Scientist: The target is a bacterial four-helix bundle protein: MDYATDFNEKYRQRTKLFAVSVIRFYSAFCKHDDETRILGKQLLRSGTSVAANFRAVTRGRSNAEKFSKLCIVVEETDESLFWLELLEEALLIETKHIESIKREAEELLKIFSITRKKWRQQ

The starting design is an 89-residue minibinder: PSLAEIRANYRRIAERFREFAEEVGRSAGASPERAQDAAGFLAYLFGLDSDEPVILTDDDAEDIKESLMVFFGLDDDTARGYAREFLAQ

Co-folded model of the target and the binder:
Amino acid sequence: MDYATDFNEKYRQRTKLFAVSVIRFYSAFCKHDDETRILGKQLLRSGTSVAANFRAVTRGRSNAEKFSKLCIVVEETDESLFWLELLEEALLIETKHIESIKREAEELLKIFSITRKKWRQQ
Amino acid sequence: PSLAEIRANYRRIAERFREFAEEVGRSAGASPERAQDAAGFLAYLFGLDSDEPVILTDDDAEDIKESLMVFFGLDDDTARGYAREFLAQ
């Protein structure tokens, strides 16, 4: 079994679904006032960038290129988590609407951080 | 040792790692399917799912521990124990 191909396919799809969830979250909860819209737009940029850059990881032509793109994936995932934390902690969006997408960002961040660590050591 | 023996040993190590990670996942409460899935991802992360030979040593203990913590929700002491157990074989 080629686990490298399975990993790329699963996380390509999982990051795409995360980006879709960010888009839907923005549309449902982030347009009703200026502060929420501004933070929501930052989240929209970073969250969709996670998926775009992970797609670039899977298409990389060298280990250096893959690693460079993975570093960006980690940064954008962490930034997405930060915007979600601000939206919740500033009481702009209720926890019940944000906890699922925030948990996914946390999980992705942990996974990609370990991957970056392993790839840097190689 | 011959090249064939060296290659067989690397394949055996990769198989051992997947079985180890799957068993740890099941012990942590994951379903068989989820444990198998996570074990495959971990083998990939450690380069065990490629044509290049990879040897895991005591230097890998911290990375193995951290991976078990992330993928199976284990605490530090439990994950460290599993990592040391695998590397001792």
């Amino acid at each position: 079994m080629d686990y490298a191909t399975d990993f790329n396919e699963k996380y390509r799809q999982r990051t795409k679904l995360f980006a879709v969830s960010v888009i839907r979250f923005y549309s449902a909860f982030c347009k009703h006032d200026d502060e929420t819209r501004i933070l929501g737009k930052q989240l929209l940029r970073s969250g969709t960038s996670v998926a775009a850059n992970f797609r670039a990881v899977t298409r990389g032509r060298s280990n250096a290129e893959k690693f460079s793109k993975l570093c960006i994936v980690v940064e954008e995932t962490d930034e997405s988590l930060f915007w979600l934390e601000l939206l919740e902690e500033a009481l702009l969006i209720e926890t019940k609407h944000i906890e699922s997408i925030k948990r996914e960002a946390e999980e992705l961040l942990k996974i990609f951080s370990i991957t970056r660590k392993k790839w840097r050591q190689q | 040792p011959s090249l064939a023996e060296i290659r067989a040993n690397y394949r055996r190590i990769a198989e051992r790692f997947r079985e180890f990670a799957e068993e740890v996942g099941r012990s942590a409460g994951a379903s068989p399917e989820r444990a198998q899935d996570a074990a495959g991802f971990l083998a990939y992360l450690f380069g065990l799912d490629s044509d290049e030979p990879v040897i895991l040593t005591d230097d890998d203990a911290e990375d193995i521990k951290e991976s078990l913590m992330v993928f199976f929700g284990l605490d530090d002491d439990t994950a460290r124990g599993y990592a040391r157990e695998f590397l001792a074989q």

Where do they meet?

Colleague: On a helical target surface where Y3, F7, I111 and I114 lie near lysines K10, K110, K117 and K118. Binder helix 2 supplies hydrophobic side chains, and helix 3 adds both hydrophobic and acidic ones. All structures and binding effects here are computed rather than measured. Each variant is compared with the parent, the best design so far.

Scientist: What does D63S do?

Colleague: It ranks worse. Binder D63, on helix 3, forms salt bridges with target K117 and K118 and a hydrogen bond with Q121. Serine leaves no confident pose, probably because it cannot replace that negative charge.

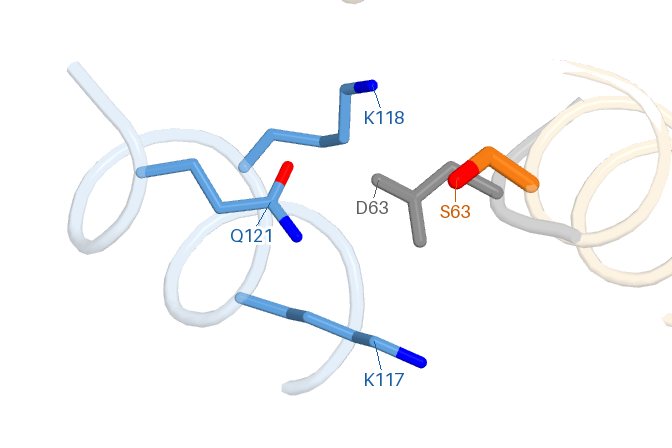
D63S near target K117, K118 and Q121, with the old side chain gray, the new one orange and target residues blue. Dashes in these pictures mark polar contacts in a single prediction; a bond that most other predictions lack is treated as absent in the text.

Scientist: And D37Y/F41Y/D63W?

Colleague: The calculation disfavors it and finds no reliable placement. On helix 2, binder D37 grazes target K10, while binder F41 packs against target F7 and K10. Tryptophan removes the charge at 63 again, but any of these mutations could contribute.

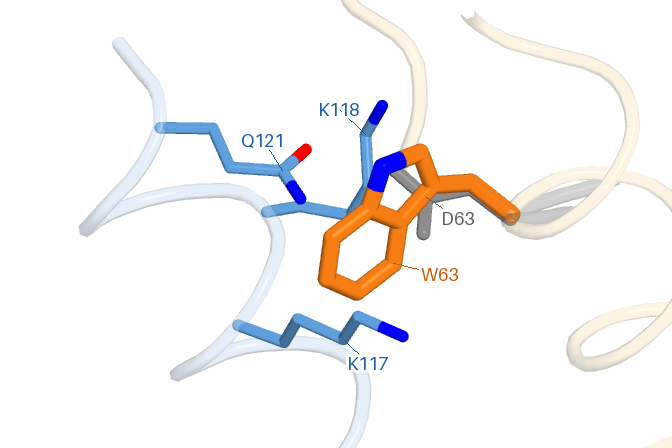
D63W overlaid on the parent's pose, with target K117, K118 and Q121.

Scientist: What about D37Y alone?

Colleague: It is expected to enhance affinity greatly, and becomes the parent. The tyrosine packs against target M1 and Y3 and hydrogen-bonds to D6, plausibly a better anchor than the scarcely engaged aspartate. The pose shifts: binder F41 gains target Y3, and binder F46 and D63 gain target I114. Losses include binder D63's salt bridge to target K118.

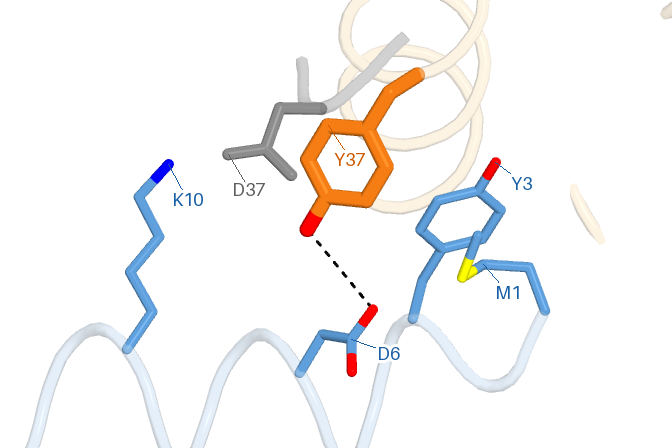
D37Y with target M1, Y3, D6 and K10.

Scientist: How does Y37D/Y44F/R80D compare?

Colleague: It ranks far worse, and its pose is uncertain. Binder Y44, on helix 2, lies against target Y3, A4 and F7, whereas binder R80, on helix 4, has no steady contact. Undoing the recent gain at 37 is a likely cause, though not an isolated one.

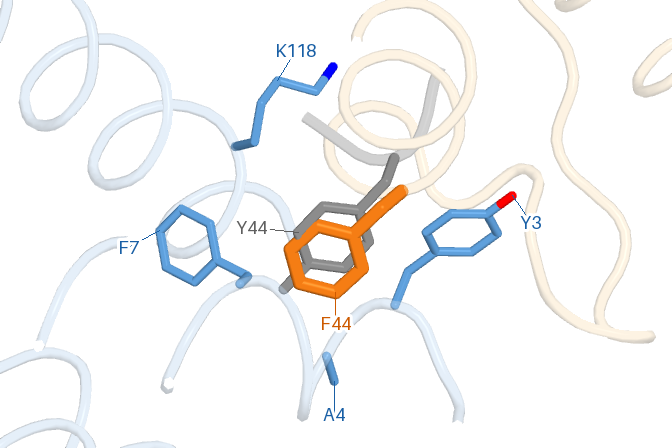
Y44F with target Y3, A4, F7 and K118.

Scientist: Take G40Q/Y44F/I55V.

Colleague: That is computed to be strongly unfavorable, with no dependable pose. Binder G40, on helix 2, just brushes target Y3, and the binder's loop residue I55 makes no lasting contact. Glutamine may crowd the space glycine leaves, but the effects cannot be separated.

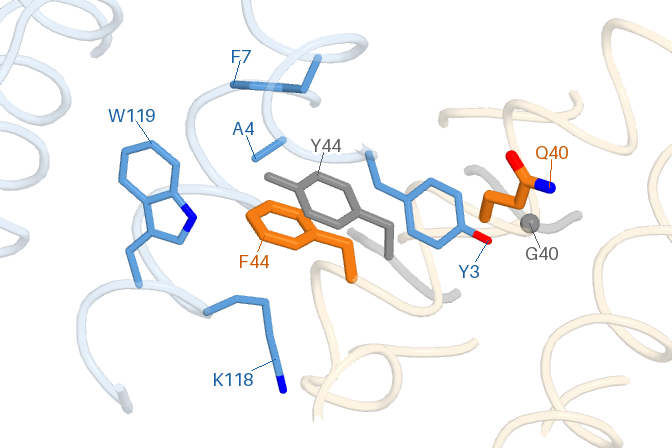
Y44F and G40Q with target Y3, A4, F7, K118 and W119.

Scientist: What happens with D60G/D63S/M69A on helix 3?

Colleague: Predicted affinity falls sharply, and the model cannot place the binder confidently. Binder D60 and D63 both pair with target K117, while binder M69 only skims target K110. Stripping those acids probably matters, and glycine may also loosen the helix.

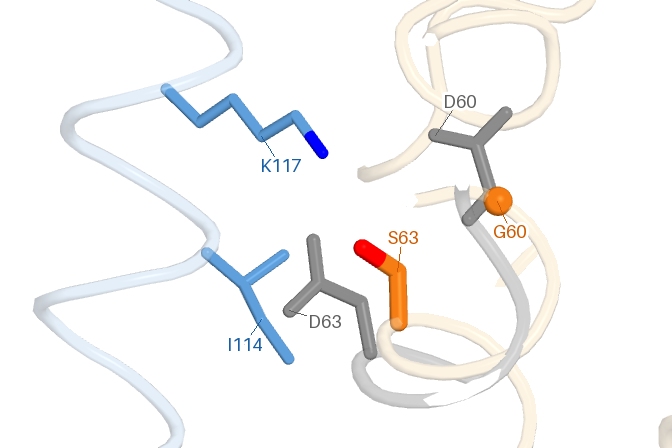
D63S and D60G overlaid on the parent's pose, with target I114 and K117.

Scientist: And G40E?

Colleague: The calculation strongly disfavors it. Glutamate packs on target Y3, which glycine hardly reached, but binder F41 loses that ring. A long, charged side chain seems a poor substitute for aromatic packing.

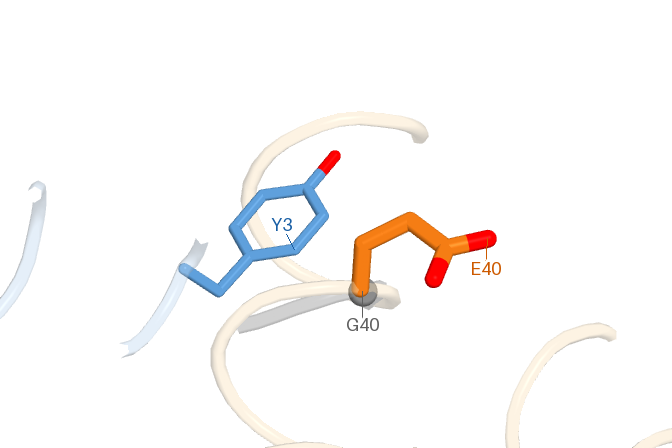
G40E with target Y3.

Scientist: How does D59N/E66K/F71Y fare on helix 3?

Colleague: It ranks worse. Binder N59 makes a backbone hydrogen bond with target K117, which the aspartate only grazed. Binder Y71 keeps the packing on target I111 and hydrogen-bonds to target Y11, but binder F41 loses Y11. Position 66 still lies against target K110, now lysine beside lysine. Less negative charge may outweigh the new bonds.

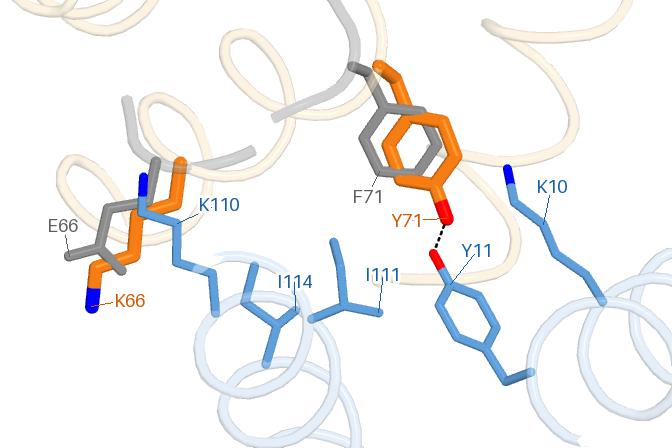
F71Y and E66K with target K10, Y11, K110, I111 and I114.

Scientist: What about G40D/L45E/D60P?

Colleague: It is computed to be very unfavorable, and no clear pose emerges. Charges arrive at binder G40, beside target Y3, and at binder L45, which packs from helix 2 on target F7. Proline removes binder D60's salt bridge to target K117 and could distort helix 3. Each is a plausible liability.

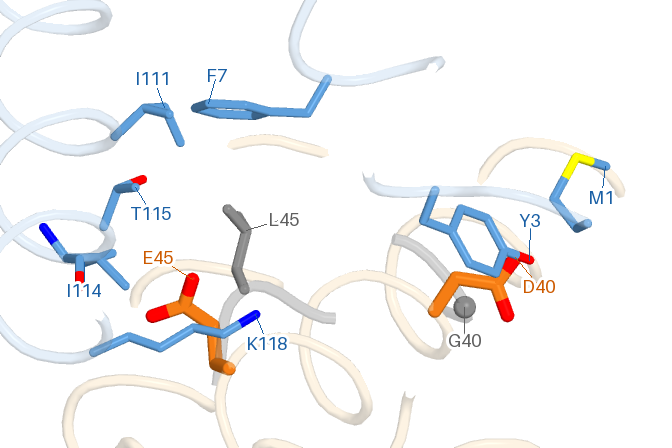
L45E and G40D overlaid on the parent's pose, with target M1, Y3, F7, I111, I114, T115 and K118.

Scientist: And Y44F by itself?

Colleague: It ranks about the same, so the parent stays. Phenylalanine preserves the packing on target Y3, A4 and F7 and the backbone hydrogen bond to K118. The hydroxyl looks dispensable here, which points to the accompanying mutations in the earlier Y44F variants.

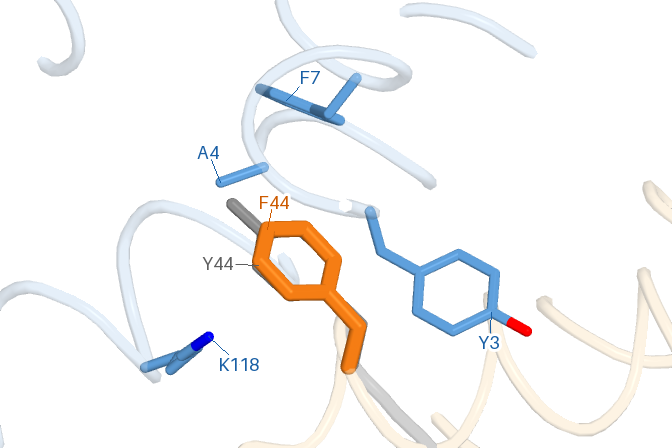
Y44F alone, with target Y3, A4, F7 and K118.

Scientist: What does E66Y/S67D/V70L give?

Colleague: A large expected loss of affinity, without a trustworthy pose. On helix 3, binder E66 rests on target K110, binder S67 brushes target I114, and binder V70 fits against target E107, K110 and I111. Extra bulk or a charge beside isoleucine could be responsible.

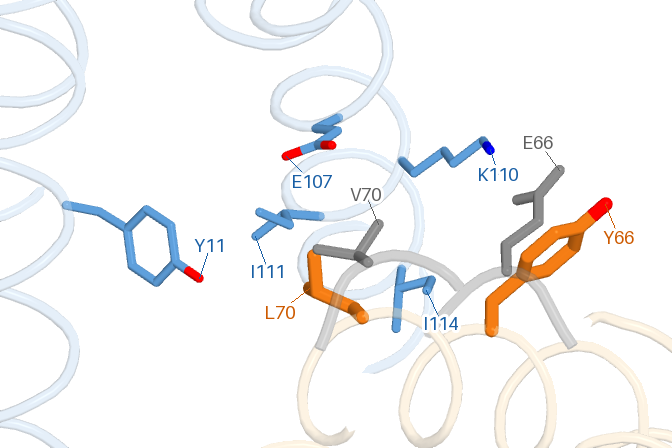
V70L and E66Y with target Y11, E107, K110, I111 and I114.

Scientist: How about E23R/S27Q/D49G?

Colleague: The calculation strongly favors it, making it the new parent. Binder positions 23 and 27, on helix 1, have no steady contact before or after. Loop position 49 goes from grazing target K118 to grazing Y3. The pose shifts: binder A14 packs on target Y3, and binder R34 pairs with target E107, though near the like-charged target R14. Binder Y37 and F41 leave target Y3, and Y37 loses its bond to target D6. Glycine might let the loop settle differently, but the mutated residues' own contacts don't explain the gain.

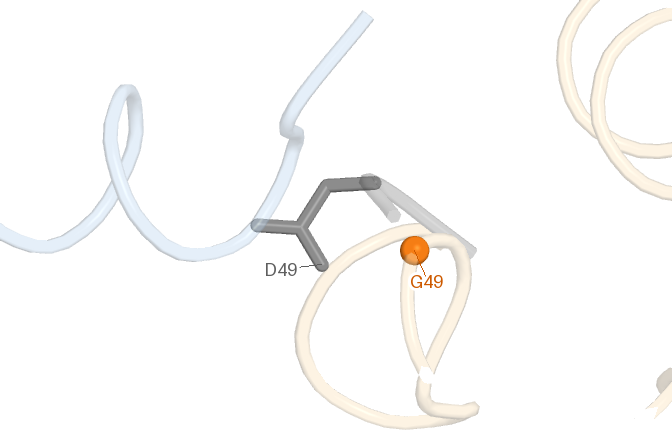
D49G, with the old binder overlaid on the new pose and no target residue near enough to draw.

Scientist: And A14I/D63Y/V70N?

Colleague: It ranks much worse. Binder position 14, on helix 1, still packs on target Y3, but the binder's loop residue L48 loses it. Binder Y63 lies against target K117 and K118 and hydrogen-bonds to Q121, without aspartate's salt bridges. Binder N70 makes only glancing contact where valine packed on target K110. Binder Y44 and L45 gain target N8 and T115, respectively, apparently too little compensation.

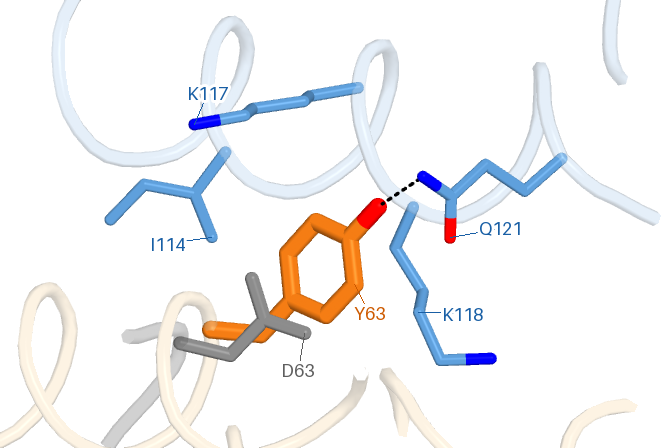
D63Y with target I114, K117, K118 and Q121.

Scientist: What about F41K/Y44W/L45F?

Colleague: It is computed to be highly unfavorable, leaving the placement unresolved. In this parent, binder F41 contacts target F7, I111 and I114; binder Y44 contacts target A4, F7 and W119; and binder L45 contacts target I114 and K118. A charge and larger rings probably disrupt this hydrophobic core, though none is tested alone.

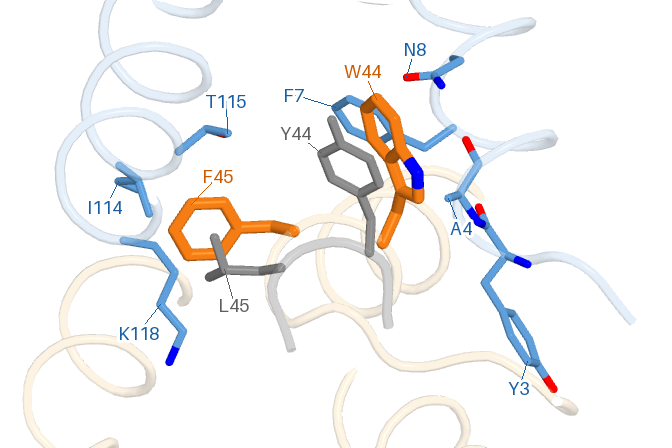
Y44W and L45F overlaid on the parent's pose, with target Y3, A4, F7, N8, I114, T115 and K118.

Scientist: And S67D alone?

Colleague: It is expected to reduce affinity markedly, and no convincing pose remains. The serine sits at the edge of target I114, where aspartate may shed water without finding a partner. That could also contribute to the earlier S67D variant's result.

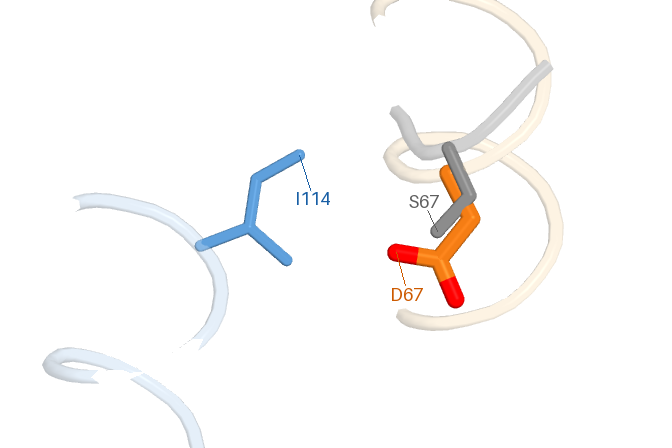
S67D overlaid on the parent's pose, with target I114.

Scientist: What does Y37D do in this parent?

Colleague: It ranks better and is carried forward. Since the pose shifted, the tyrosine packs only on target K10, and aspartate turns that into a salt bridge. The preference at 37 seems to depend on which target residues it faces.

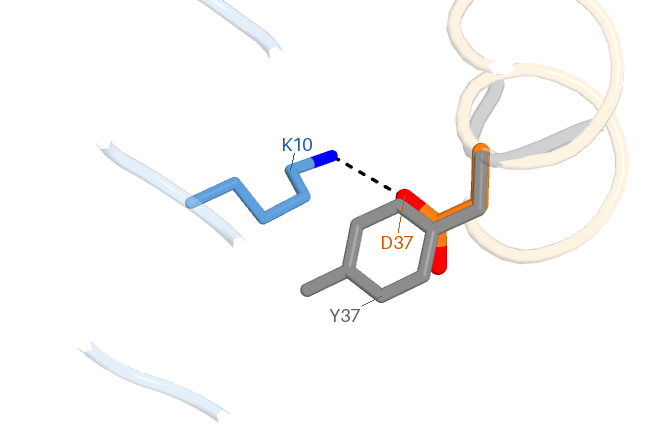
Y37D with target K10.

Scientist: And E66R?

Colleague: The calculation disfavors it heavily and yields no confident pose. Binder E66 now packs on target I114 and pairs with K117. Arginine removes that salt bridge and probably repels the lysine.

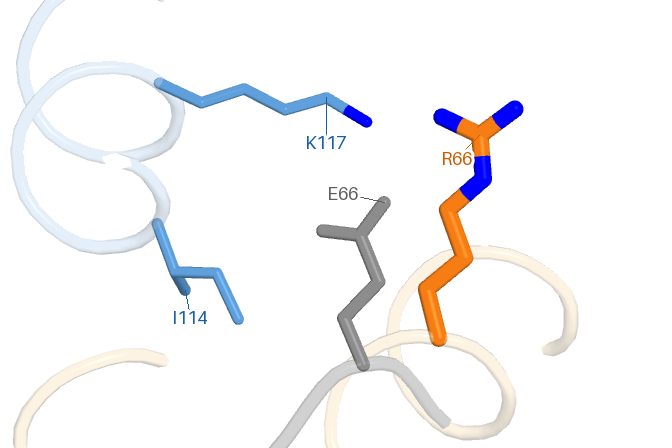
E66R with target I114 and K117.

Scientist: Which design is best overall?

Colleague: The one carrying E23R/S27Q/D49G, with aspartate restored at 37. It ranks far better than the start and has a confidently predicted interface: PSLAEIRANYRRIAERFREFAERVGRQAGASPERAQDAAGFLAYLFGLGSDEPVILTDDDAEDIKESLMVFFGLDDDTARGYAREFLAQ

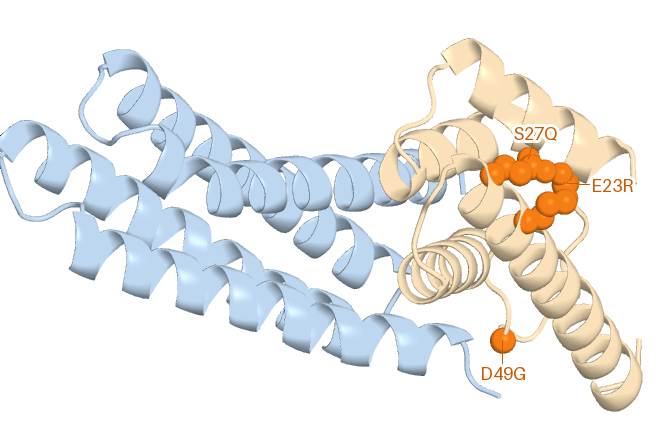
The final complex, with the target pale blue, the binder pale orange and side chains that differ from the start as orange spheres.

Scientist: So what does this target want from a binder?

Colleague: The predictions favor a hydrophobic center with acidic edges. Binder F41, Y44, L45 and F71 cover target F7, I111, I114 and W119, and phenylalanine also serves at 44 in the earlier pose. Binder A14, A43 and L48 pack around target Y3, while binder F46 and V70 rest on target K118 and K110.

Around that center, binder D60, D63 and E66 pair with target K117 or K118, binder D37 with target K10, and binder R34 with target E107. Position 37 favors tyrosine when it reaches target M1, Y3 and D6, but aspartate when it can pair with target K10.

The calculations argue against removing the acid at 63, reversing the charge at 66, or putting acids at the small residues 40 and 67. Charge or extra bulk at 41, 44 and 45 also looks risky, though that evidence comes only from combined mutations.